# Substitutions in an antibody Fv against Burkholderia acyl carrier protein

The target, an acyl carrier protein from Burkholderia: MTHTIDITETIHNTCRSVLGIPDLQSDEDFFERGVSSLTIVELQIQIEQLVQRQVPTSKLMAAPTVQGWSQVYREAAAS

The starting Fv: VH: QVQLVQSGAEVKKPGASVKVSCKASGYNFLDFYIHWVRQAPGQGLEWIGKIFPLIDRKHFNQKFEDRATLTVDRSTSTVYMELSSLRSEDTAVYYCAKTQNNALDYWGQGTTVTVSS VL: DIQMTQSPSSLSASVGDRVTITCRTSGNPYGPLAWYQQKPGKAPKLLIYNADKLADAVPSRFSGSGSGTDYTLTISSLQPEDFATYYCQHNRRNLITFGGGTKVEIK

Backbone model:
């Protein structure tokens, strides 16, 4: 069995776990759920350890969904 | 306790602008969207737009995108909604509301805006 | 994007009746559907969030259900204070849409 890192699935699972929202959808705005800015930074730290990429926090704040974060992290790898 | 207090009633002529304030207290103002919703007399609820105060992130109902402006004064925990080029059909009660869990859990008392010649 | 159709637009009922209001969406809103109660001259009050979760301090006679494109608000035994207008609402992809409302009147 071959495993590859799915950036979207990794972000999604980390968000569900840290936020305690098992029904979180990938296009849900974190701020509409009431996720605090401190929690966003906590998520970023955990996700970056798992996906081995770093992005500016401001880019994550501007696209506050699992889908948005997935794109931000994918673009970081390309550059 | 969460509280959203809006500015008082306004009477405007067609073509003018109106600016309604919404002062928040009792929660972490910067971490929650404030939404604006209006209700014309005898009509249903109509979403205007939202602002996220921490980073000035904004989204609008397409119907209002070219006439509505949302701004924030972080020092006073206040959001402003400005609607320009007013018409008689803009006569409504305007509400601000706070989000939680994708829903609007606290609402301001409403601001009546009357547009008449 | 997603359009909401509430039915009925109005209904008459007696105290003690079971009341059911439906909200049909033009596409799958993917979960976050809310219900509000509004009395004349007052701001709306949140009743139900996330389709079936009761908001704080809302009486247990209110319940929400549904999935996909069909959602229901039920009042199991109508009380005098429940005569009001009810709205469904979704919040998805930076767009909020309300249903047209259902006015519940005294029979």
């Amino acid at each position: 069995m071959t495993h590859t890192i799915d950036i979207t699935e990794t972000i999604h699972n980390t968000c569900r776990s840290v936020l305690g929202i098992p029904d979180l959808q990938s296009d849900e705005d974190f701020f509409e759920r009431g996720v605090s800015s401190l929690t966003i930074v906590e998520l970023q730290i955990q996700i970056e350890q798992l996906v081995q990429r770093q992005v500016p926090t401001s880019k994550l704040m501007a696209a506050p969904t699992v889908q948005g974060w997935s794109q931000v992290y994918r673009e970081a790898a390309a550059s | 306790q969460v509280q959203l207090v809006q500015s008082g009633a306004e009477v405007k002529k067609p073509g003018a602008s109106v600016k309604v304030s919404c002062k928040a207290s009792g929660y972490n103002f910067l971490d929650f969207y404030i939404h604006w919703v209006r209700q014309a007399p005898g009509q249903g609820l109509e979403w205007i737009g939202k602002i996220f105060p921490l980073i000035d992130r904004k989204h609008f109902n397409q119907k209002f995108e070219d006439r509505a402006t949302l701004t924030v004064d972080r020092s006073t925990s206040t959001v402003y909604m400005e609607l320009s080029s007013l018409r008689s059909e803009d006569t409504a009660v305007y509400y601000c509301a706070k989000t939680q869990n994708n829903a609007l859990d606290y609402w301001g008392q409403g601001t009546t805006v009357t547009v008449s010649s | 994007d997603i359009q909401m159709t509430q039915s009925p637009s109005s209904l008459s009922a007696s105290v003690g009746d079971r009341v059911t209001i439906t909200c049909r969406t033009s596409g799958n809103p993917y979960g976050p559907l809310a219900w509000y109660q509004q009395k004349p001259g007052k701001a709306p009050k949140l009743l139900i969030y996330n389709a079936d979760k009761l908001a704080d301090a809302v009486p247990s006679r209110f319940s929400g259900s549904g999935s996909g494109t069909d959602y229901t608000l039920t009042i199991s035994s109508l009380q005098p204070e429940d005569f009001a207008t009810y709205y469904c609402q979704h919040n998805r992809r930076n767009l909020i849409t309300f249903g047209g409302g259902t006015k519940v009147e005294i029979k």

The site combined helical target residues (Phe31, Glu32, Arg33, Ser37, Met61, Ala62) with loop residues (Asp23, Gln25, Asp27 to Asp29, Gly34 to Ser36, Ala63, Pro64). It was largely acidic, with a hydrophobic patch at Phe31 and Met61. Residues are numbered sequentially along each chain, without an antibody numbering scheme.

All structures and binding outcomes here were computational predictions, and none was measured. Each step was compared with the reference, the best design up to that point.

## Step 1: VH Y33E/N102R

VH Y33E/N102R ranked far worse than the starting design. VH Tyr33, in CDR-H1, had hydrogen-bonded to target Asp29 and lain against Asp29, Phe31 and Glu32. VH Asn102, in CDR-H3, had bonded to target Glu28 and, backbone to backbone, to Glu32. The variant could not be placed reliably, so its contacts were unknown. Putting a carboxylate among acidic residues was a plausible cause, though the arginine may have contributed.

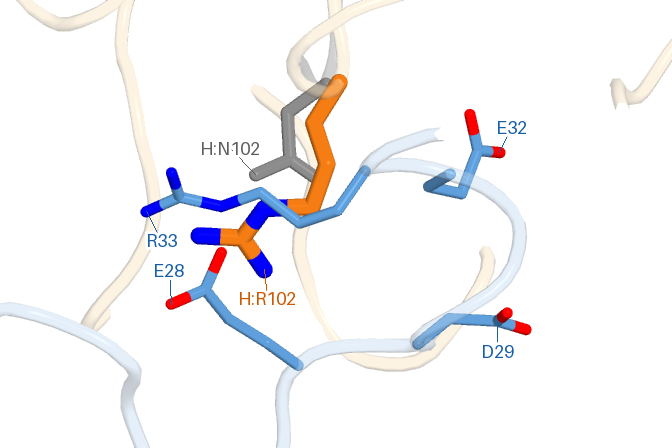
VH N102R overlaid on the earlier design's pose, with the old side chain gray, the new one orange, and target Glu28, Asp29, Glu32 and Arg33 blue. Throughout, dashed lines are the polar contacts of just the one model drawn; the text goes by what most predictions agree on, which may be fewer bonds.

## Step 2: VH Y33L with VL N91H

Computed binding fell sharply with VH Y33L and VL N91H. Again no trustworthy binding geometry emerged. Leucine lacked the ring and hydroxyl of VH Tyr33, while histidine replaced the CDR-L3 asparagine that had hydrogen-bonded to target Glu32. Either change could have unsettled the surroundings of that glutamate.

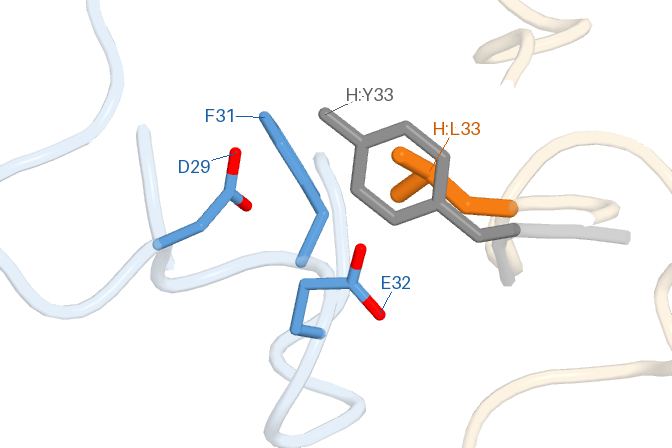
VH Y33L beside target Asp29, Phe31 and Glu32.

## Step 3: VH D31E/Y33T

The VH D31E/Y33T variant ranked lower than the reference. VH Glu31 kept the aspartate's hydrogen bonds to the side chain and backbone of target Ser37, and its packing moved from Ser36 to Ser37. VH Thr33 bonded to target Glu32 but gave up the tyrosine's contacts with Asp29 and Phe31, which looked the likelier cost.

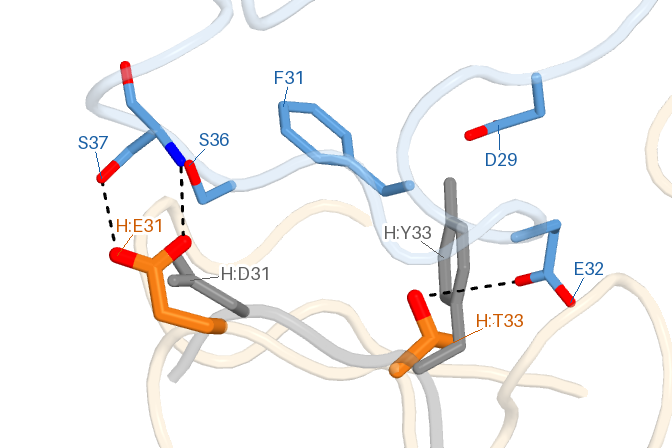
VH D31E/Y33T with target Asp29, Phe31, Glu32, Ser36 and Ser37.

## Step 4: VH F32L/F52Y

VH F32L/F52Y left the ranking essentially unchanged, and the reference stayed. VH Leu32 rested on target Gly34 as the phenylalanine had, and VH Tyr52, in CDR-H2, preserved the packing against target Phe31. VH Asn102 also picked up contact with target Arg33. Both positions appeared to tolerate a conservative change that maintained their packing.

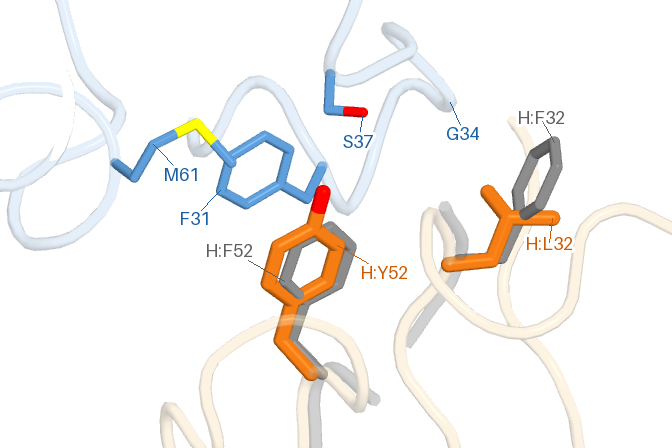
VH F32L/F52Y near target Phe31, Gly34, Ser37 and Met61.

## Step 5: VL N91Y

On its own, VL N91Y ranked worse. The tyrosine still hydrogen-bonded to target Glu32 and now packed against it, while VH Asn102 gained packing on target Glu32 and Arg33. These added contacts did not explain the decline, although a large ring may have fitted awkwardly in so crowded a spot.

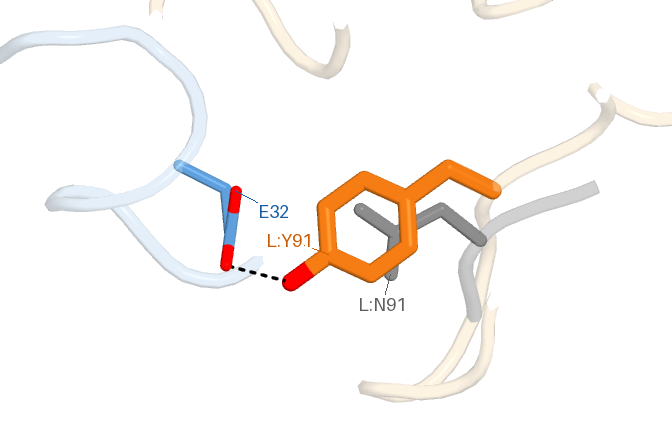
VL N91Y next to target Glu32.

## Step 6: VL P32S

VL P32S ranked better and became the reference. Neither proline nor serine at this CDR-L1 position made lasting contact with the target, so direct interactions could not account for the gain. Removing proline's backbone constraint may have let the neighbouring loops settle differently.

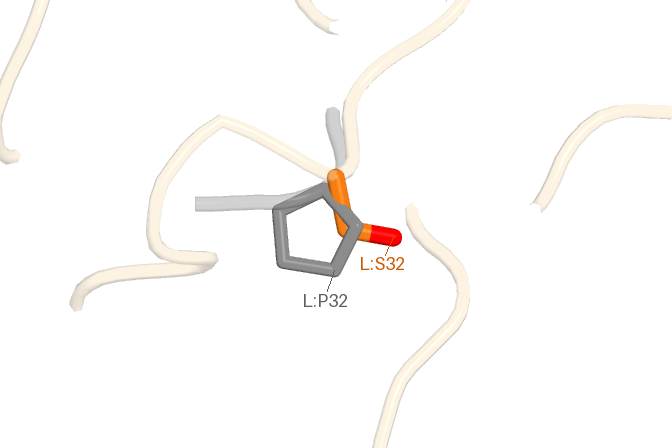
VL P32S, with no target residue near enough to be drawn.

## Step 7: VL N91S/R92V

With VL N91S/R92V, computed binding went down. The shorter VL Ser91 only grazed target Glu32, losing the asparagine's hydrogen bond. VL Arg92 had packed against target Gln25 and formed a salt bridge with Asp27, and valine did neither. New contact between VL Asn94 and target Asp29 apparently did not compensate, and the two losses could not be weighed separately.

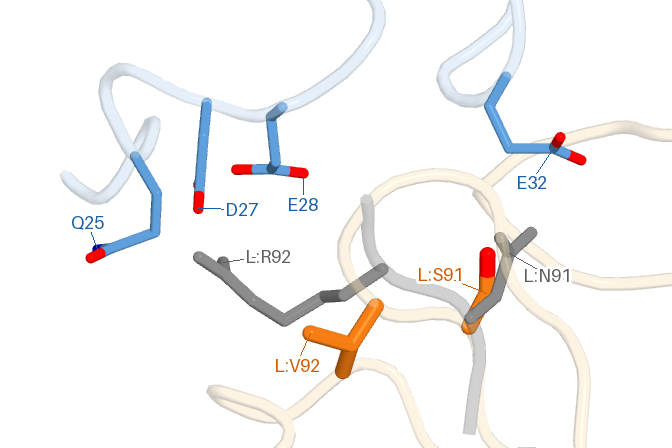
VL N91S/R92V with target Gln25, Asp27, Glu28 and Glu32.

## Step 8: VL N91L

VL N91L ranked about level with the reference and was not kept. Leucine exchanged the hydrogen bond to target Glu32 for packing, and VH Thr99 gained a bond to that residue's backbone. Since tyrosine had kept the hydrogen bond and ranked lower, size may have mattered more than polarity at VL position 91.

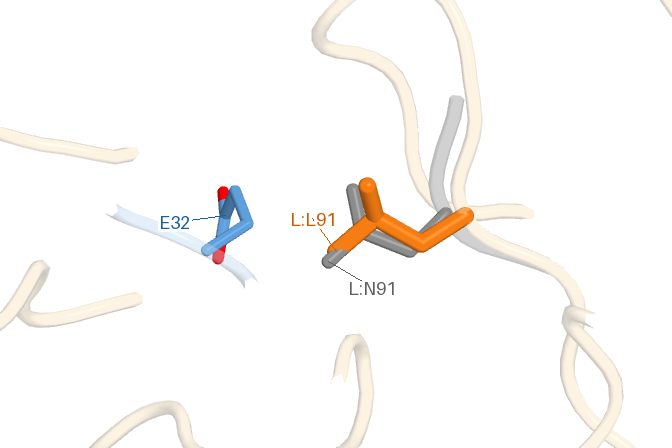
VL N91L next to target Glu32.

## Step 9: VH D31E/T99V

VH D31E/T99V ranked higher, and both substitutions were carried forward. VH Asp31 had packed on target Ser36 and bonded to the Ser37 side chain. The longer glutamate kept that bond, also reached the Ser37 backbone and packed on Ser37 instead. In CDR-H3, VH Val99 lost threonine's hydrogen bond to target Glu32 but retained the packing with a similar branched shape. Neither change was isolated, but the result pointed further to Y33T as the liability in step 3.

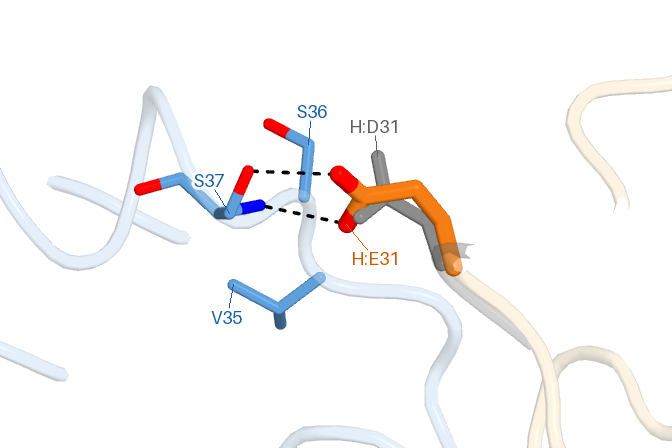
VH D31E beside target Val35, Ser36 and Ser37.

## Step 10: VH Y33H with VL R92W

Pairing VH Y33H with VL R92W ranked far lower. VH His33 still packed on target Phe31 and Glu32, but hydrogen-bonded to Glu32 and no longer reached Asp29. VL Trp92 scarcely met target Asp27, where arginine had made a salt bridge, and VH Ile55 lost contact with target Met61. Weaker engagement of both aspartates was a plausible explanation.

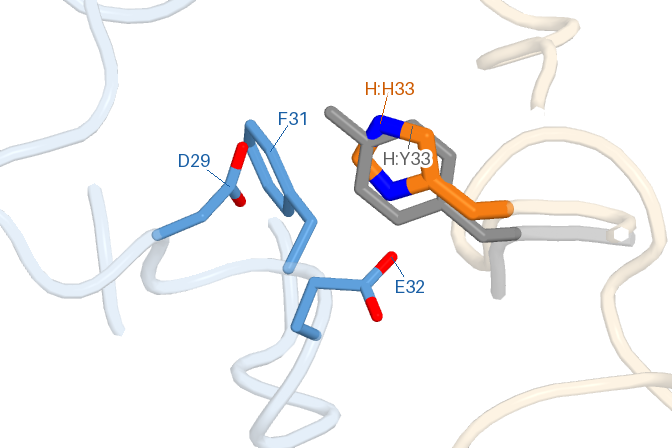
VH Y33H with target Asp29, Phe31 and Glu32.

## Step 11: VL R93H

Computed binding held about steady after VL R93H, so the arginine remained. Histidine replaced the salt bridge to target Asp27 with a hydrogen bond and packing. A polar partner seemed sufficient here, perhaps because VL Arg92 still supplied a positive charge nearby.

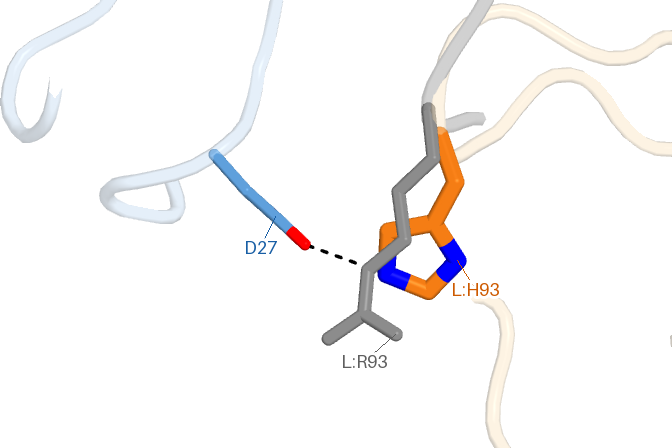
VL R93H beside target Asp27.

## Step 12: VH Y33N/N102S

A large drop in rank followed VH Y33N/N102S. VH Asn33 bonded to and packed on target Glu32 but left Asp29 and Phe31. VH Ser102 kept the backbone bond to Glu32 while losing the bond to target Glu28. Elsewhere, VH Lys50 gained a salt bridge with target Asp29, and VH Ile55 and Arg57 packed on target Ala62. Those gains apparently could not make up for the shortened side chains.

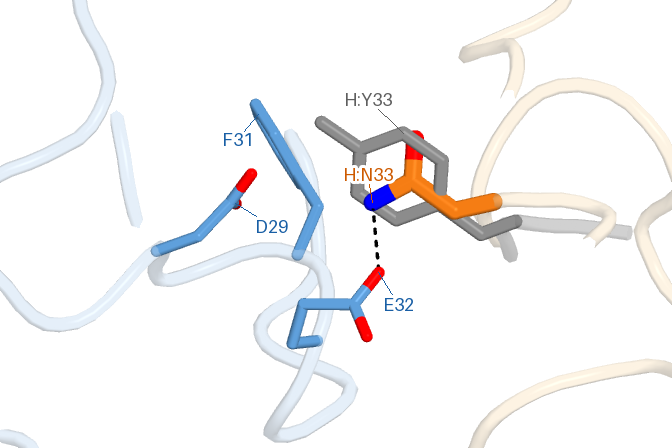
VH Y33N with target Asp29, Phe31 and Glu32.

## Step 13: VH V99L

The single substitution VH V99L ranked far worse. Leucine still packed on target Glu32, but VH His35 lost its hydrogen bond to that glutamate and VH Phe32 lost contact with target Gly34. The longer side chain probably displaced its neighbours, suggesting that this position had little room to spare.

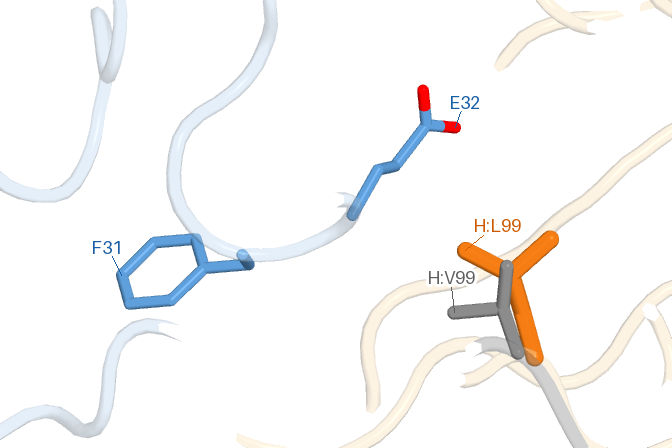
VH V99L near target Phe31 and Glu32.

## Step 14: VH E31L with VL Y30D

VH E31L together with VL Y30D sent computed binding steeply down. VH Leu31 still lay against target Ser37 but could not make the glutamate's hydrogen bonds. In CDR-L1, VL Asp30 lost the tyrosine's packing on target Gln25 and added negative charge near an acidic loop. VH Ile55 gained contact with target Ala62, but either substitution could have outweighed that.

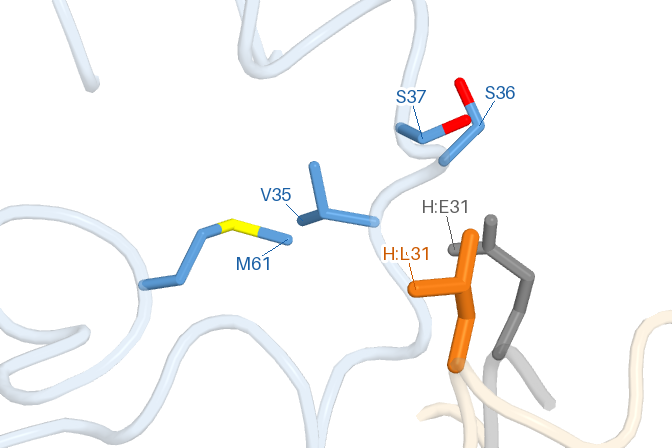
VH E31L near target Val35, Ser36, Ser37 and Met61.

## Step 15: VH Q100L with VL I96M

The combination of VH Q100L and VL I96M ranked better and became the reference. Like the glutamine before it, VH Leu100 only brushed target Glu32, Arg33 and Gly34, and neither residue at VL position 96 touched the target consistently. The visible gain lay in CDR-H2, where VH Leu54 packed on target Met61. An indirect adjustment of the loops was possible, but the contacts did not show which substitution helped.

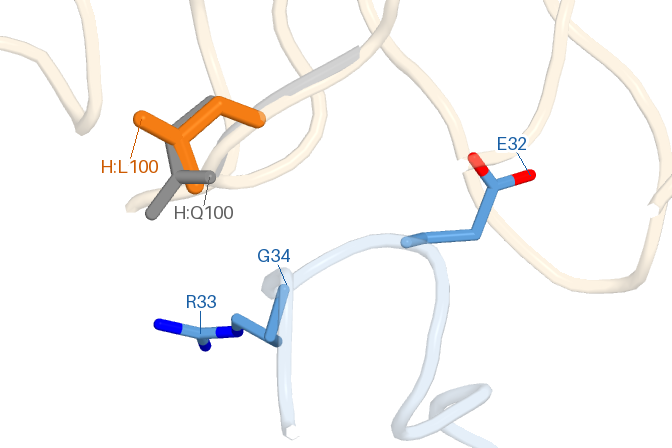
VH Q100L beside target Glu32, Arg33 and Gly34.

## Step 16: VH V99P with VL Y30F

VH V99P with VL Y30F ranked lower and was dropped. VH Pro99 kept the packing on target Glu32, and VL Phe30 kept that on target Gln25. VL Arg92 gained packing on target Asp27, while VH Leu54 lost Met61. Proline may have strained CDR-H3, though an effect of the missing tyrosine hydroxyl could not be excluded.

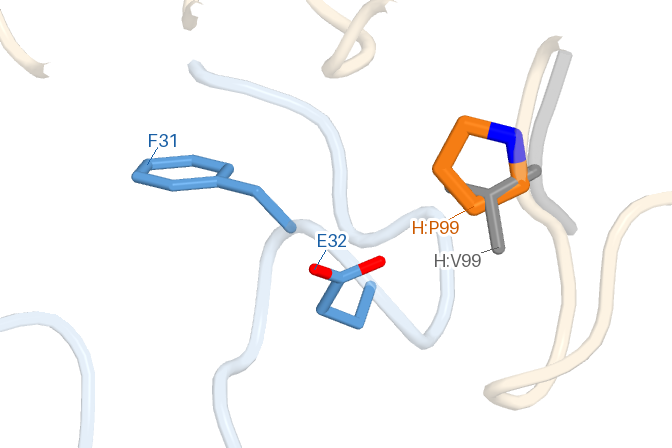
VH V99P near target Phe31 and Glu32.

## The final design

The best design was the reference from step 15: VH: QVQLVQSGAEVKKPGASVKVSCKASGYNFLEFYIHWVRQAPGQGLEWIGKIFPLIDRKHFNQKFEDRATLTVDRSTSTVYMELSSLRSEDTAVYYCAKVLNNALDYWGQGTTVTVSS VL: DIQMTQSPSSLSASVGDRVTITCRTSGNPYGSLAWYQQKPGKAPKLLIYNADKLADAVPSRFSGSGSGTDYTLTISSLQPEDFATYYCQHNRRNLMTFGGGTKVEIK

It carried VH D31E/T99V/Q100L and VL P32S/I96M, ranked far better than the start and had a confidently predicted interface. Three of its five substitutions made little or no direct contact with the target.

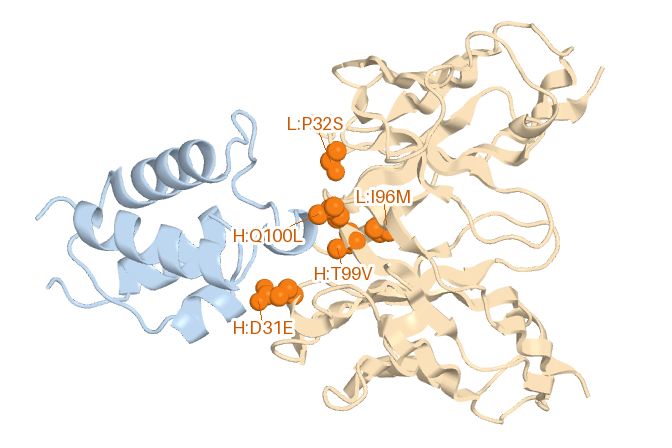
The final complex, with the target pale blue, the binder pale orange and the side chains changed from the start as orange spheres.

## What the predictions favored for this target

Target Glu32 was the centre of the modelled interface. It received a salt bridge from VH Lys50, hydrogen bonds from VH His35 and VL Asn91, and backbone bonds from VH Asn101 and Asn102, the latter also bonding to target Glu28. Beside it, the predictions favored a compact, branched residue at VH position 99 and a medium-sized one at VL position 91. They also favored VH Tyr33, which spanned target Asp29, Phe31 and Glu32. Every variant lacking it ranked lower, although each carried a second substitution.

Around this centre, the best design met target Asp29 with VH Arg57, and Asp27 with VL Arg92 and Arg93, of which Arg93 could become histidine. Target Ser37 suited a hydrogen-bond acceptor such as VH Glu31. Nonpolar or aromatic side chains covered the rest: VH Phe52 on target Phe31, VH Leu54 and Ile55 on Met61, VH Phe32 on Gly34, and VL Tyr30 on Gln25.

The clearest things to avoid were leucine at VH position 99 and tyrosine at VL position 91. Paired substitutions argued less directly against replacing VH Tyr33 or Asn102, removing VL Arg92, making VH position 31 nonpolar, or adding acidic residues near the target's carboxylates.